The target is a DUF937 domain-containing protein from Actinomadura.

Target sequence: MAEIKTTELGQMLVELARAGLADQVGSWISDDTDNSPVTGEQLRSALPEEVLREAAEEAGMTVEELADQLARELPTIADALTPGGELPGGD

Starting nanobody binder, numbered sequentially along the chain: QVQLQESGGGLVQAGGSLRLSCAASGTDLSDYNVGWYRQAPGKQREWVAGIAPAGTLVYADFVKGRFTISRDNAKNTVFLQMNSLKPEDTAVYYCNRGTGKSRRSPSPWGKGTQVTVSS

Modelled complex:
């Protein structure tokens, strides 16, 4: 069972945006835009391998399974977390 | 027609526990993100915990393992088990169904359930 803290989620979204997925992340935060998808492979390429590996181990899944689950769920999770328009994580 | 009803709040001493329930009608919670939020007087409503359709959990950092969100699909209910409660956890707690795969409108906010933690 995958667990994320809100600050880790914010950092993840920033890392995805920096890795060339900024349009996708922006679509997830905007209420007026259809969510643009990402793949588990894109997440694995964009996110720190150590973080994904540790999260997958705690969840009892492979890194590939976790990345695929997050790819399905991050768009709606990000949308749910931003009703006040705040993107966690920092410059 | 979507209705979410929060329950399980009350007055508890610091260190105590409460279990909040979010029962839904007019929607199947298993298809959506469901989140718990809280609002103390004079503060903005803030995220506490959420559960996504495939089971991904998202917790606010202040939870620090003290709260556990869970879902019972047969009862169409989401729970928040709150342990090791502190006076700063005092707030009205709300649940809300977010958007699902089809970008449907979020549920309206309910009245919430008051949690009061005395020192």
């Amino acid at each position: 069972m995958a667990e994320i803290k809100t600050t880790e989620l914010g950092q993840m979204l920033v890392e995805l945006a920096r890795a060339g997925l900024a349009d996708q992340v922006g679509s997830w935060i905007s209420d007026d835009t259809d969510n643009s998808p990402v793949t588990g492979e894109q997440l694995r390429s964009a996110l720190p391998e150590e973080v994904l590996r540790e999260a997958a181990e705690e969840a009892g899944m492979t890194v590939e399974e976790l990345a695929d689950q997050l790819a399905r769920e991050l768009p709606t999770i990000a949308d749910a977390l931003t009703p006040g328009g705040e993107l966690p994580g920092g410059d | 027609q979507v209705q979410l009803q929060e329950s399980g709040g009350g007055l508890v001493q610091a260190g105590g526990s409460l279990r909040l329930s979010c029962a839904a009608s007019g929607t199947d919670l298993s298809d959506y993100n469901v989140g718990w939020y809280r609002q103390a007087p004079g503060k903005q409503r803030e995220w506490v915990a959420g559960i996504a359709p495939a089971g991904t959990l998202v917790y606010a950092d202040f939870v620090k393992g003290r709260f556990t969100i869970s879902r019972d699909n047969a009862k169409n209910t989401v729970f928040l088990q709150m342990n090791s409660l502190k006076p700063e956890d005092t707030a009205v707690y709300y649940c809300n169904r977010g958007t699902g795969k089809s970008r449907r409108s979020p549920s309206p906010w309910g009245k919430g359930t008051q949690v009061t933690v005395s020192s």

All structures and binding outcomes here come from computational prediction rather than measurement.

## Round 1: T56W+L57F

Q: How does T56W+L57F affect the binder's predicted affinity for the target?

A: Predicted affinity falls sharply, so the starting design remains the parent, the best design so far. In the binder's CDR2, T56 hydrogen-bonds to target Q69 and E73 and rests against I4 and I77. Binder L57 lies against target M1 and E3, pairing its backbone with A2 and I4. The mutant has no reliable docked position. The rings may be too bulky, but their effects cannot be separated.

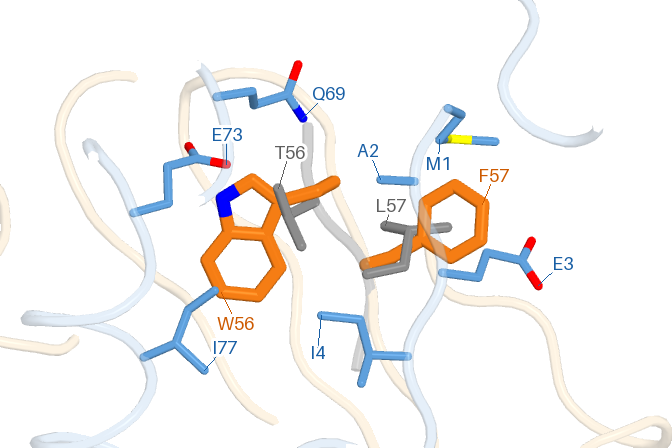
T56W+L57F, overlaid on the parent's pose near target M1, E3, I4 and E73, with old side chains gray, new ones orange and target residues blue. Each close-up shows one of several predicted models, with close polar atoms joined by dashes; the text counts only contacts that most of the models share.

## Round 2: N33G+L57F

Q: Is it true that N33G+L57F would leave predicted binding unaffected?

A: No, predicted binding drops, and the parent stays. Binder N33, in CDR1, hydrogen-bonds to target T76 and touches both T76 and I77. Glycine has no side chain to do either. No dependable complex emerges, and L57F may share the blame.

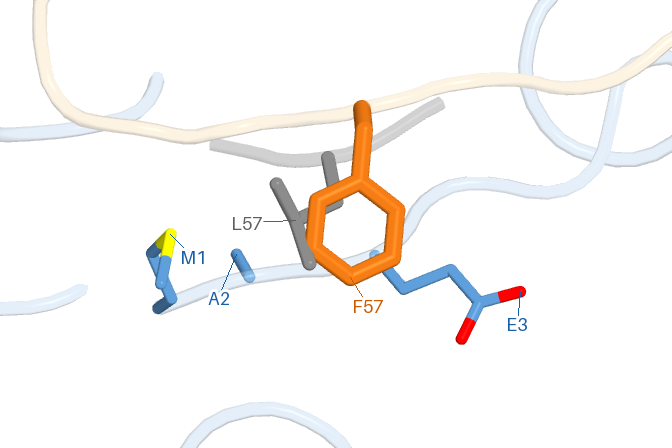
L57F beside target M1, A2 and E3.

## Round 3: Y59D+R103L

Q: Is Y59D+R103L a predicted upgrade over the parent?

A: No, it is a predicted downgrade and is dropped. At binder position 59 in CDR2, aspartate keeps the backbone bonds to target I4 and T6 and gains a salt bridge to K5. However, it puts a negative charge near target E3, where tyrosine used to pack. In CDR3, L103 touches target T76, D79 and A80 but gives up arginine's salt bridge to D79 and hydrogen bond to T33. Binder T56 also loses target I4. Either charge change could be costly.

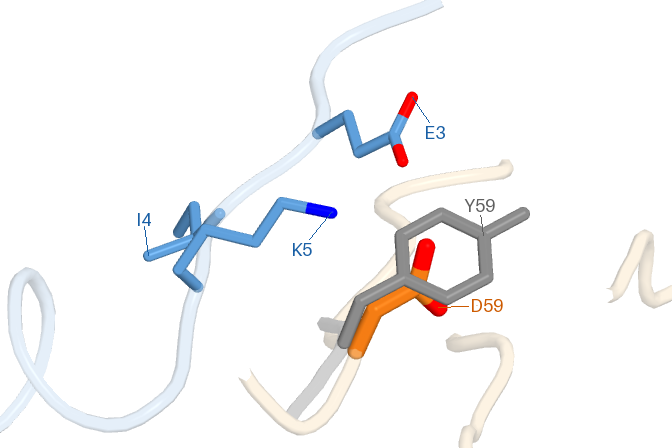
Y59D beside target E3, I4 and K5.

## Round 4: A54Q+T56I

Q: What does A54Q+T56I do to predicted affinity?

A: Predicted affinity decreases, so the parent stands. In CDR2, Q54 keeps alanine's backbone bond to target E73 and adds one to Q69. Binder I56 fits against target I4, Q69, L70, E73 and I77, but lacks the hydroxyl for threonine's hydrogen bonds to Q69 and E73. That loss may matter, though neither mutation is tested alone.

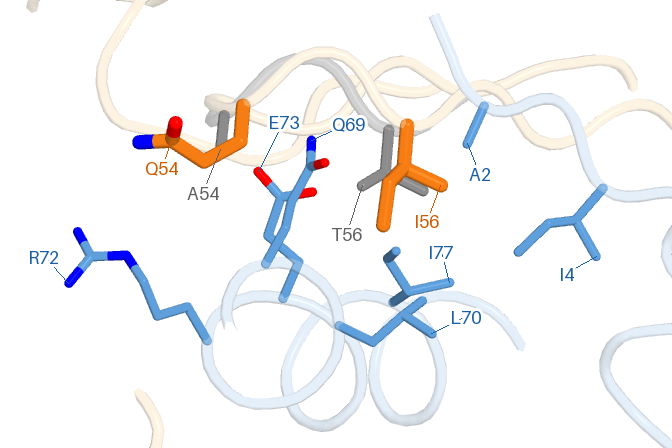
A54Q+T56I among target I4, Q69, L70, E73 and I77.

## Round 5: V58P

Q: Would V58P leave predicted binding unchanged?

A: No, predicted binding drops steeply, with no credible pose, and the mutation is discarded. Binder V58 contacts target I77 and sits between L57 and Y59, whose backbones pair with the target's N-terminal strand. Proline restricts the backbone and lacks an amide hydrogen, so it probably distorts this stretch.

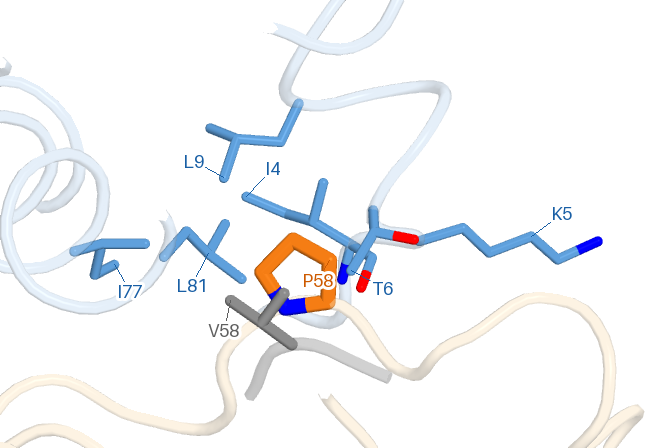
V58P, overlaid on the parent's pose near target I4, T6, I77 and L81.

## Round 6: A54L+T99S

Q: Does A54L+T99S improve on the parent in predicted binding?

A: Yes, it is a predicted upgrade and becomes the parent. Binder L54 retains alanine's contacts with target Q69 and E73 and also reaches R72. In CDR3, S99 only grazes target D79, to which threonine was hydrogen-bonded. Leucine covering the carbon-rich stems of these helix side chains is a plausible source of the gain, but the pair is not separated.

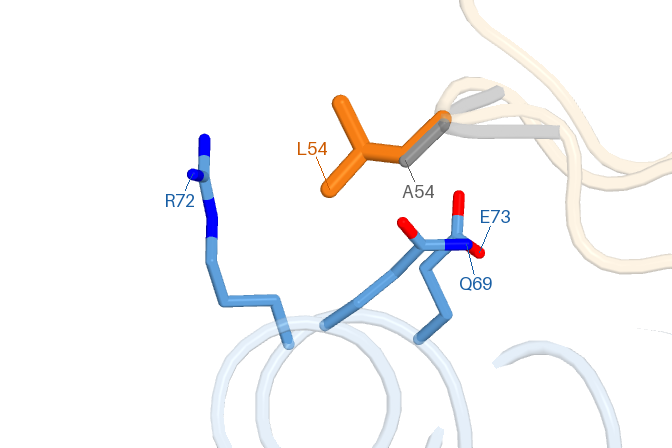
A54L beside target Q69, R72 and E73.

## Round 7: L57Y+S99R

Q: What is the effect of L57Y+S99R on predicted affinity?

A: Predicted affinity plunges, and both mutations are rejected. Binder L57 normally lies against target M1 and E3, while S99 sits at the edge of D79. Arginine could in principle pair with that aspartate, but the mutant finds no trustworthy binding position in which to check.

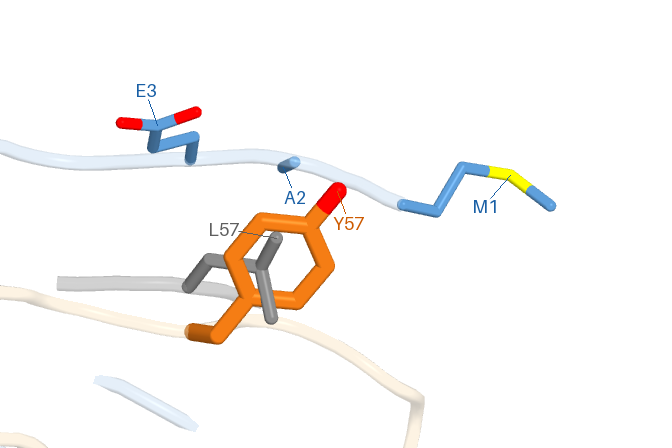
L57Y beside target M1, A2 and E3.

## Round 8: L57Y

Q: Is it true that L57Y alone would leave predicted binding intact?

A: No, predicted binding again falls sharply, and the parent is kept. Tyrosine at binder position 57 is enough to lose a well-defined complex, so round 7 says little about S99R. A rigid ring may be unable to sit against target M1 and E3 while the backbone pairs with A2 and I4.

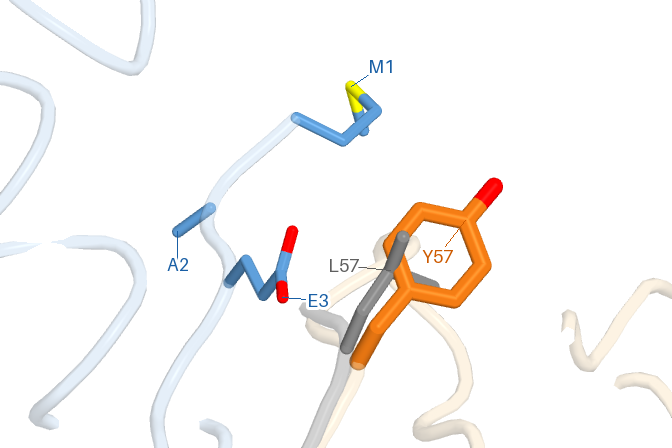
The single mutation L57Y near target M1, A2 and E3.

## Round 9: L57W+R104H

Q: Is L57W+R104H expected to bind better than the parent?

A: No, it is a large predicted downgrade, without a reliable pose, and is set aside. Binder R104, in CDR3, has only a marginal contact with target D31 to lose. Suspicion falls more on W57, another ring replacing the leucine at the target's N-terminus.

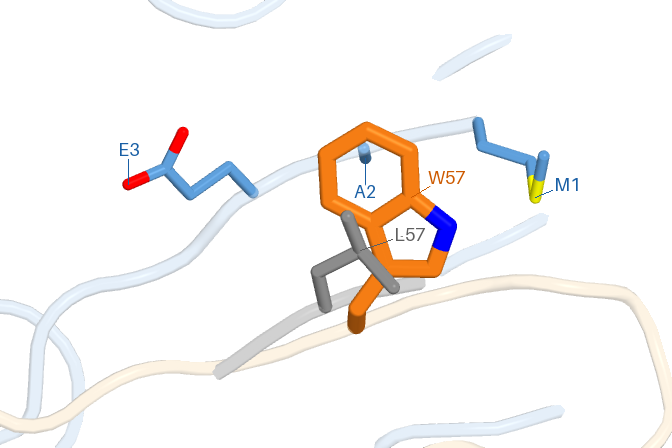
L57W beside target M1, A2 and E3.

## Round 10: T56H+R104Y

Q: How does predicted affinity respond to T56H+R104Y?

A: Predicted affinity decreases greatly, leaving the parent in place. No convincing complex forms. Binder T56 sits between target I4 on the strand and E73 and I77 on the helix, where histidine may fit poorly, as tryptophan may have in round 1. Replacing R104, which just brushes target D31, could also contribute.

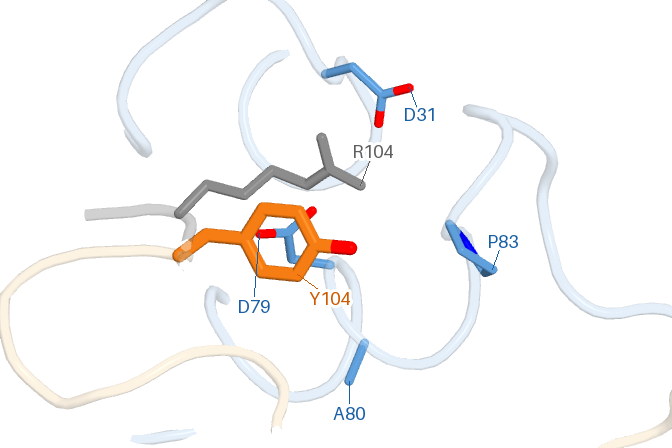
R104Y, overlaid on the parent's pose near target D31, D79, A80 and P83.

## Round 11: T56L+K101E

Q: Would T56L+K101E leave predicted binding unaffected?

A: Yes, predicted binding is essentially unaffected, and the parent is retained. Binder L56 loses threonine's side-chain hydrogen bonds but nestles against target A2, L70 and E73, while binder V58 picks up target I4. In CDR3, E101 forms a salt bridge with target R72, whereas lysine had no lasting contact. Gains may offset losses, or threonine's hydrogen bonds may simply be dispensable.

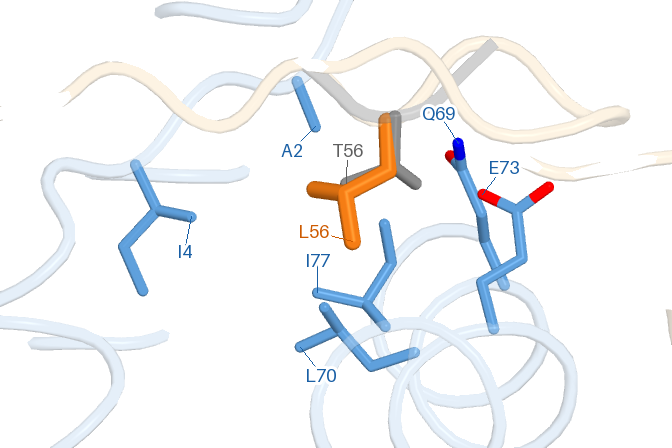
T56L among target A2, I4, Q69, L70, E73 and I77.

## Round 12: N33L+S102L

Q: Is N33L+S102L a predicted step up from the parent?

A: Yes, it is a large predicted upgrade and becomes the parent. Binder L33 gives up asparagine's hydrogen bonds to target T76 but still lies against T76 and I77. In CDR3, S102 skimmed target D34, and L102 has no persistent contact. Binder Y37 and W47 lose target A80, and binder A52 loses I77. Leucine may suit this largely nonpolar patch of helix, but the contacts do not explain so large a gain, and neither mutation is isolated.

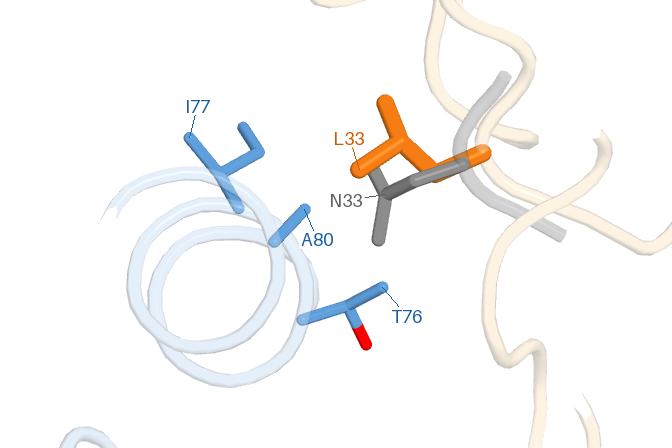
N33L beside target T76, I77 and A80.

## Round 13: L54V+R103K

Q: What happens to predicted affinity with L54V+R103K?

A: Predicted affinity decreases, so neither is kept. The shorter binder V54 loses target R72 and a backbone bond to Q69. Binder R103 by now hydrogen-bonds to target S27, S30, T33 and N35, and lysine preserves these bonds while adding packing against T33 and D79. Binder A52 regains target I77. Reduced reach at position 54 is the likelier cause, consistent with round 6.

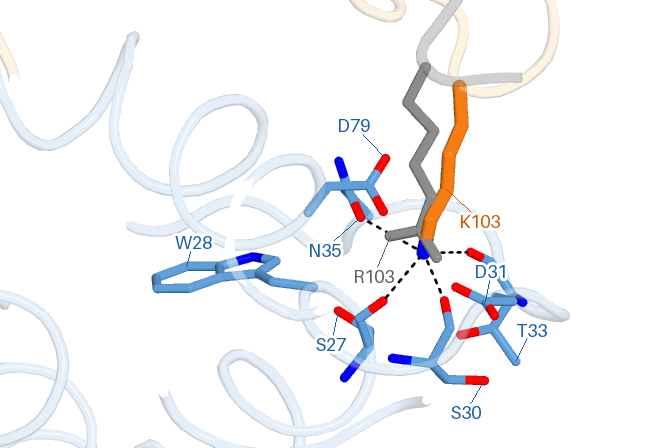
R103K among target S27, S30, T33, N35 and D79.

## Round 14: A52K+L57H

Q: Is it true that A52K+L57H would make no difference to predicted binding?

A: No, predicted binding falls heavily, and the parent stays. Binder A52, in CDR2, sits against target E73. Lysine offers a complementary charge but may be too long, while histidine puts another ring beside target M1 and E3. With no reliable pose, the two effects cannot be disentangled.

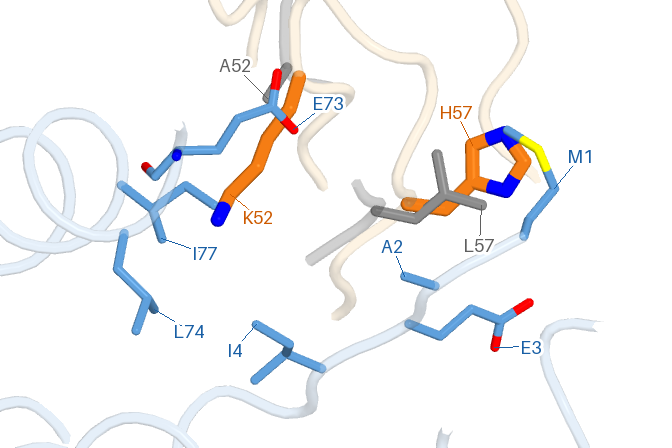
A52K+L57H, overlaid on the parent's pose near target M1, E3, E73 and I77.

## Round 15: G98A

Q: Is G98A an upgrade in predicted binding?

A: Yes, it is a predicted upgrade and is carried forward. Glycine at this CDR3 position had no stable contact, and alanine only brushes target A80. Nearby, however, binder G100 gains a backbone hydrogen bond to target D79, and binder K101 bonds to the backbones of target S27 and S30. Alanine is less flexible than glycine and may steady CDR3 in a shape that fits.

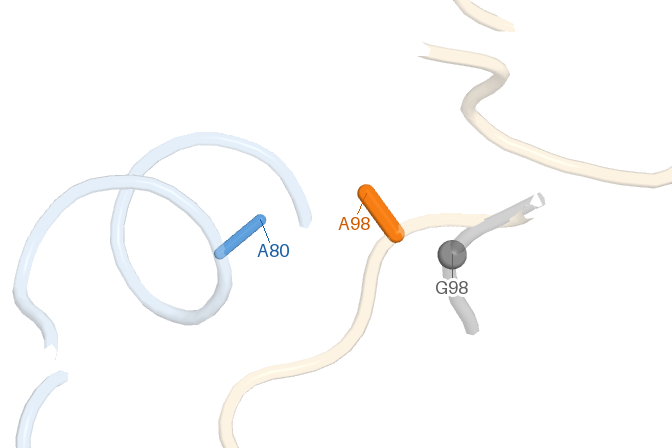
G98A beside target A80.

## Round 16: A52D

Q: How does A52D alter predicted affinity?

A: Predicted affinity decreases sharply, and the mutation is rejected. Where alanine touched target E73, aspartate brings a like charge. The binder shifts, its L54 and T56 lose their backbone bonds to E73, and T56 leaves target I77. Repulsion probably dislodges CDR2, perhaps helped by the extra bulk.

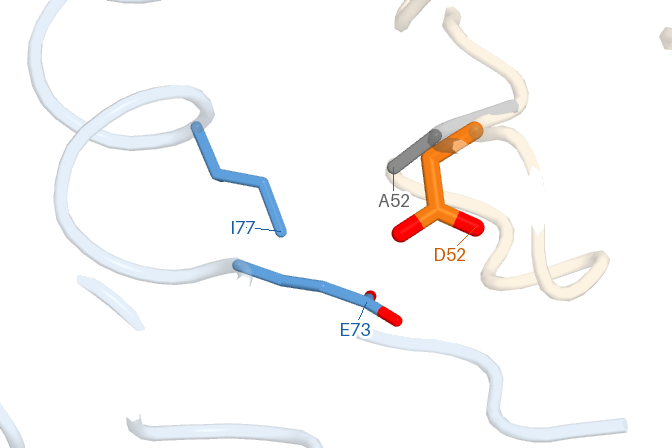
A52D beside target E73 and I77.

## Round 17: G100L

Q: Would G100L leave predicted binding as it is?

A: Yes, predicted binding is about the same, so the parent keeps glycine. Binder L100 trades the backbone bond to target D79 for contact with T76. Binder K101 gains a salt bridge to D79, while L102 loses its backbone bond to target D31. These exchanges appear to cancel.

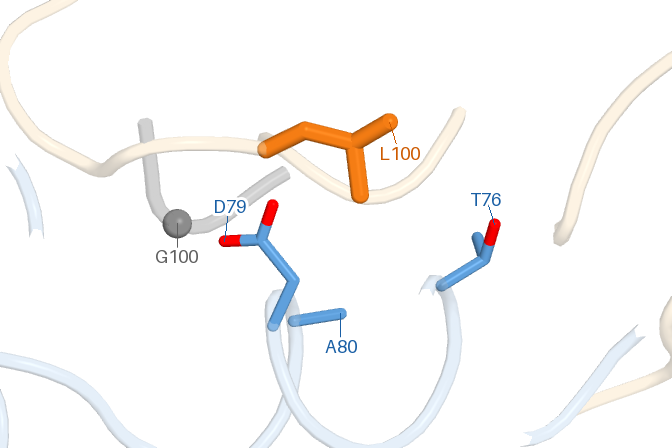
G100L beside target T76, D79 and A80.

## Round 18: D28L+G100L

Q: Is D28L+G100L a predicted upgrade over the parent?

A: No, it is a sideways move in the predictions and is not adopted. Binder position 28, in CDR1, makes no lasting target contact as either residue. L100 again gives up the bond to target D79 and here only skims T76 and D79. As round 17 was also neutral, D28L seems to add little.

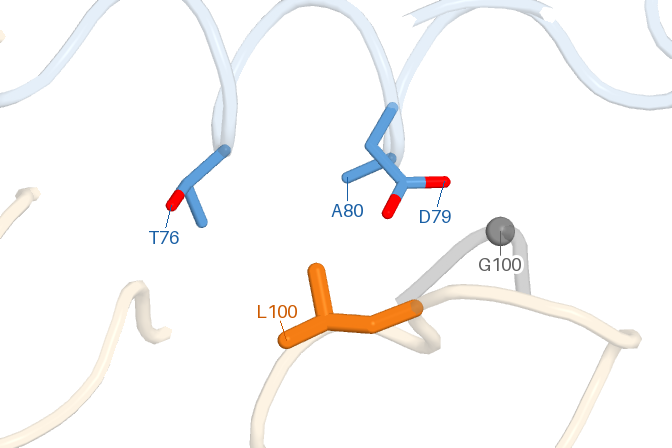
G100L, from the double mutant, near target T76, D79 and A80.

## The resulting design

The best design is the round 15 binder, carrying N33L+A54L+G98A+T99S+S102L. It has a confidently modelled interface and is predicted to bind far better than the start.

Final sequence: QVQLQESGGGLVQAGGSLRLSCAASGTDLSDYLVGWYRQAPGKQREWVAGIAPLGTLVYADFVKGRFTISRDNAKNTVFLQMNSLKPEDTAVYYCNRASGKLRRSPSPWGKGTQVTVSS

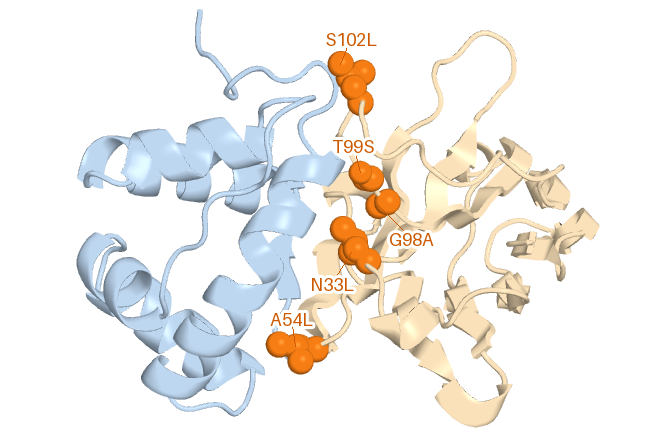
The final complex, with the target pale blue, the binder pale orange and side chains that differ from the start as orange spheres.

The predictions favor an intact CDR2, with binder L57 and Y59 pairing their backbones along target A2 to T6. Keep leucine at 57, valine at 58 and tyrosine at 59. Framework W47 and D61 flank this stretch, contacting target L81 and T7.

Against the target helix from Q69 to L81, the predictions favor leucine at binder positions 33 and 54, although each arrived with a second mutation. They also favor a small, uncharged residue at 52 and threonine at 56, where leucine is tolerated alongside K101E. In CDR3, alanine is preferred to glycine at 98, apparently helping binder G100 and K101 hydrogen-bond to target D79 and the S27 to N35 region.

The predictions argue against aromatic rings at binder position 57, proline at 58 and a negative charge at 52, facing target E73. Rings at 56 and aspartate at 59 are also suspect, though seen only in paired mutations.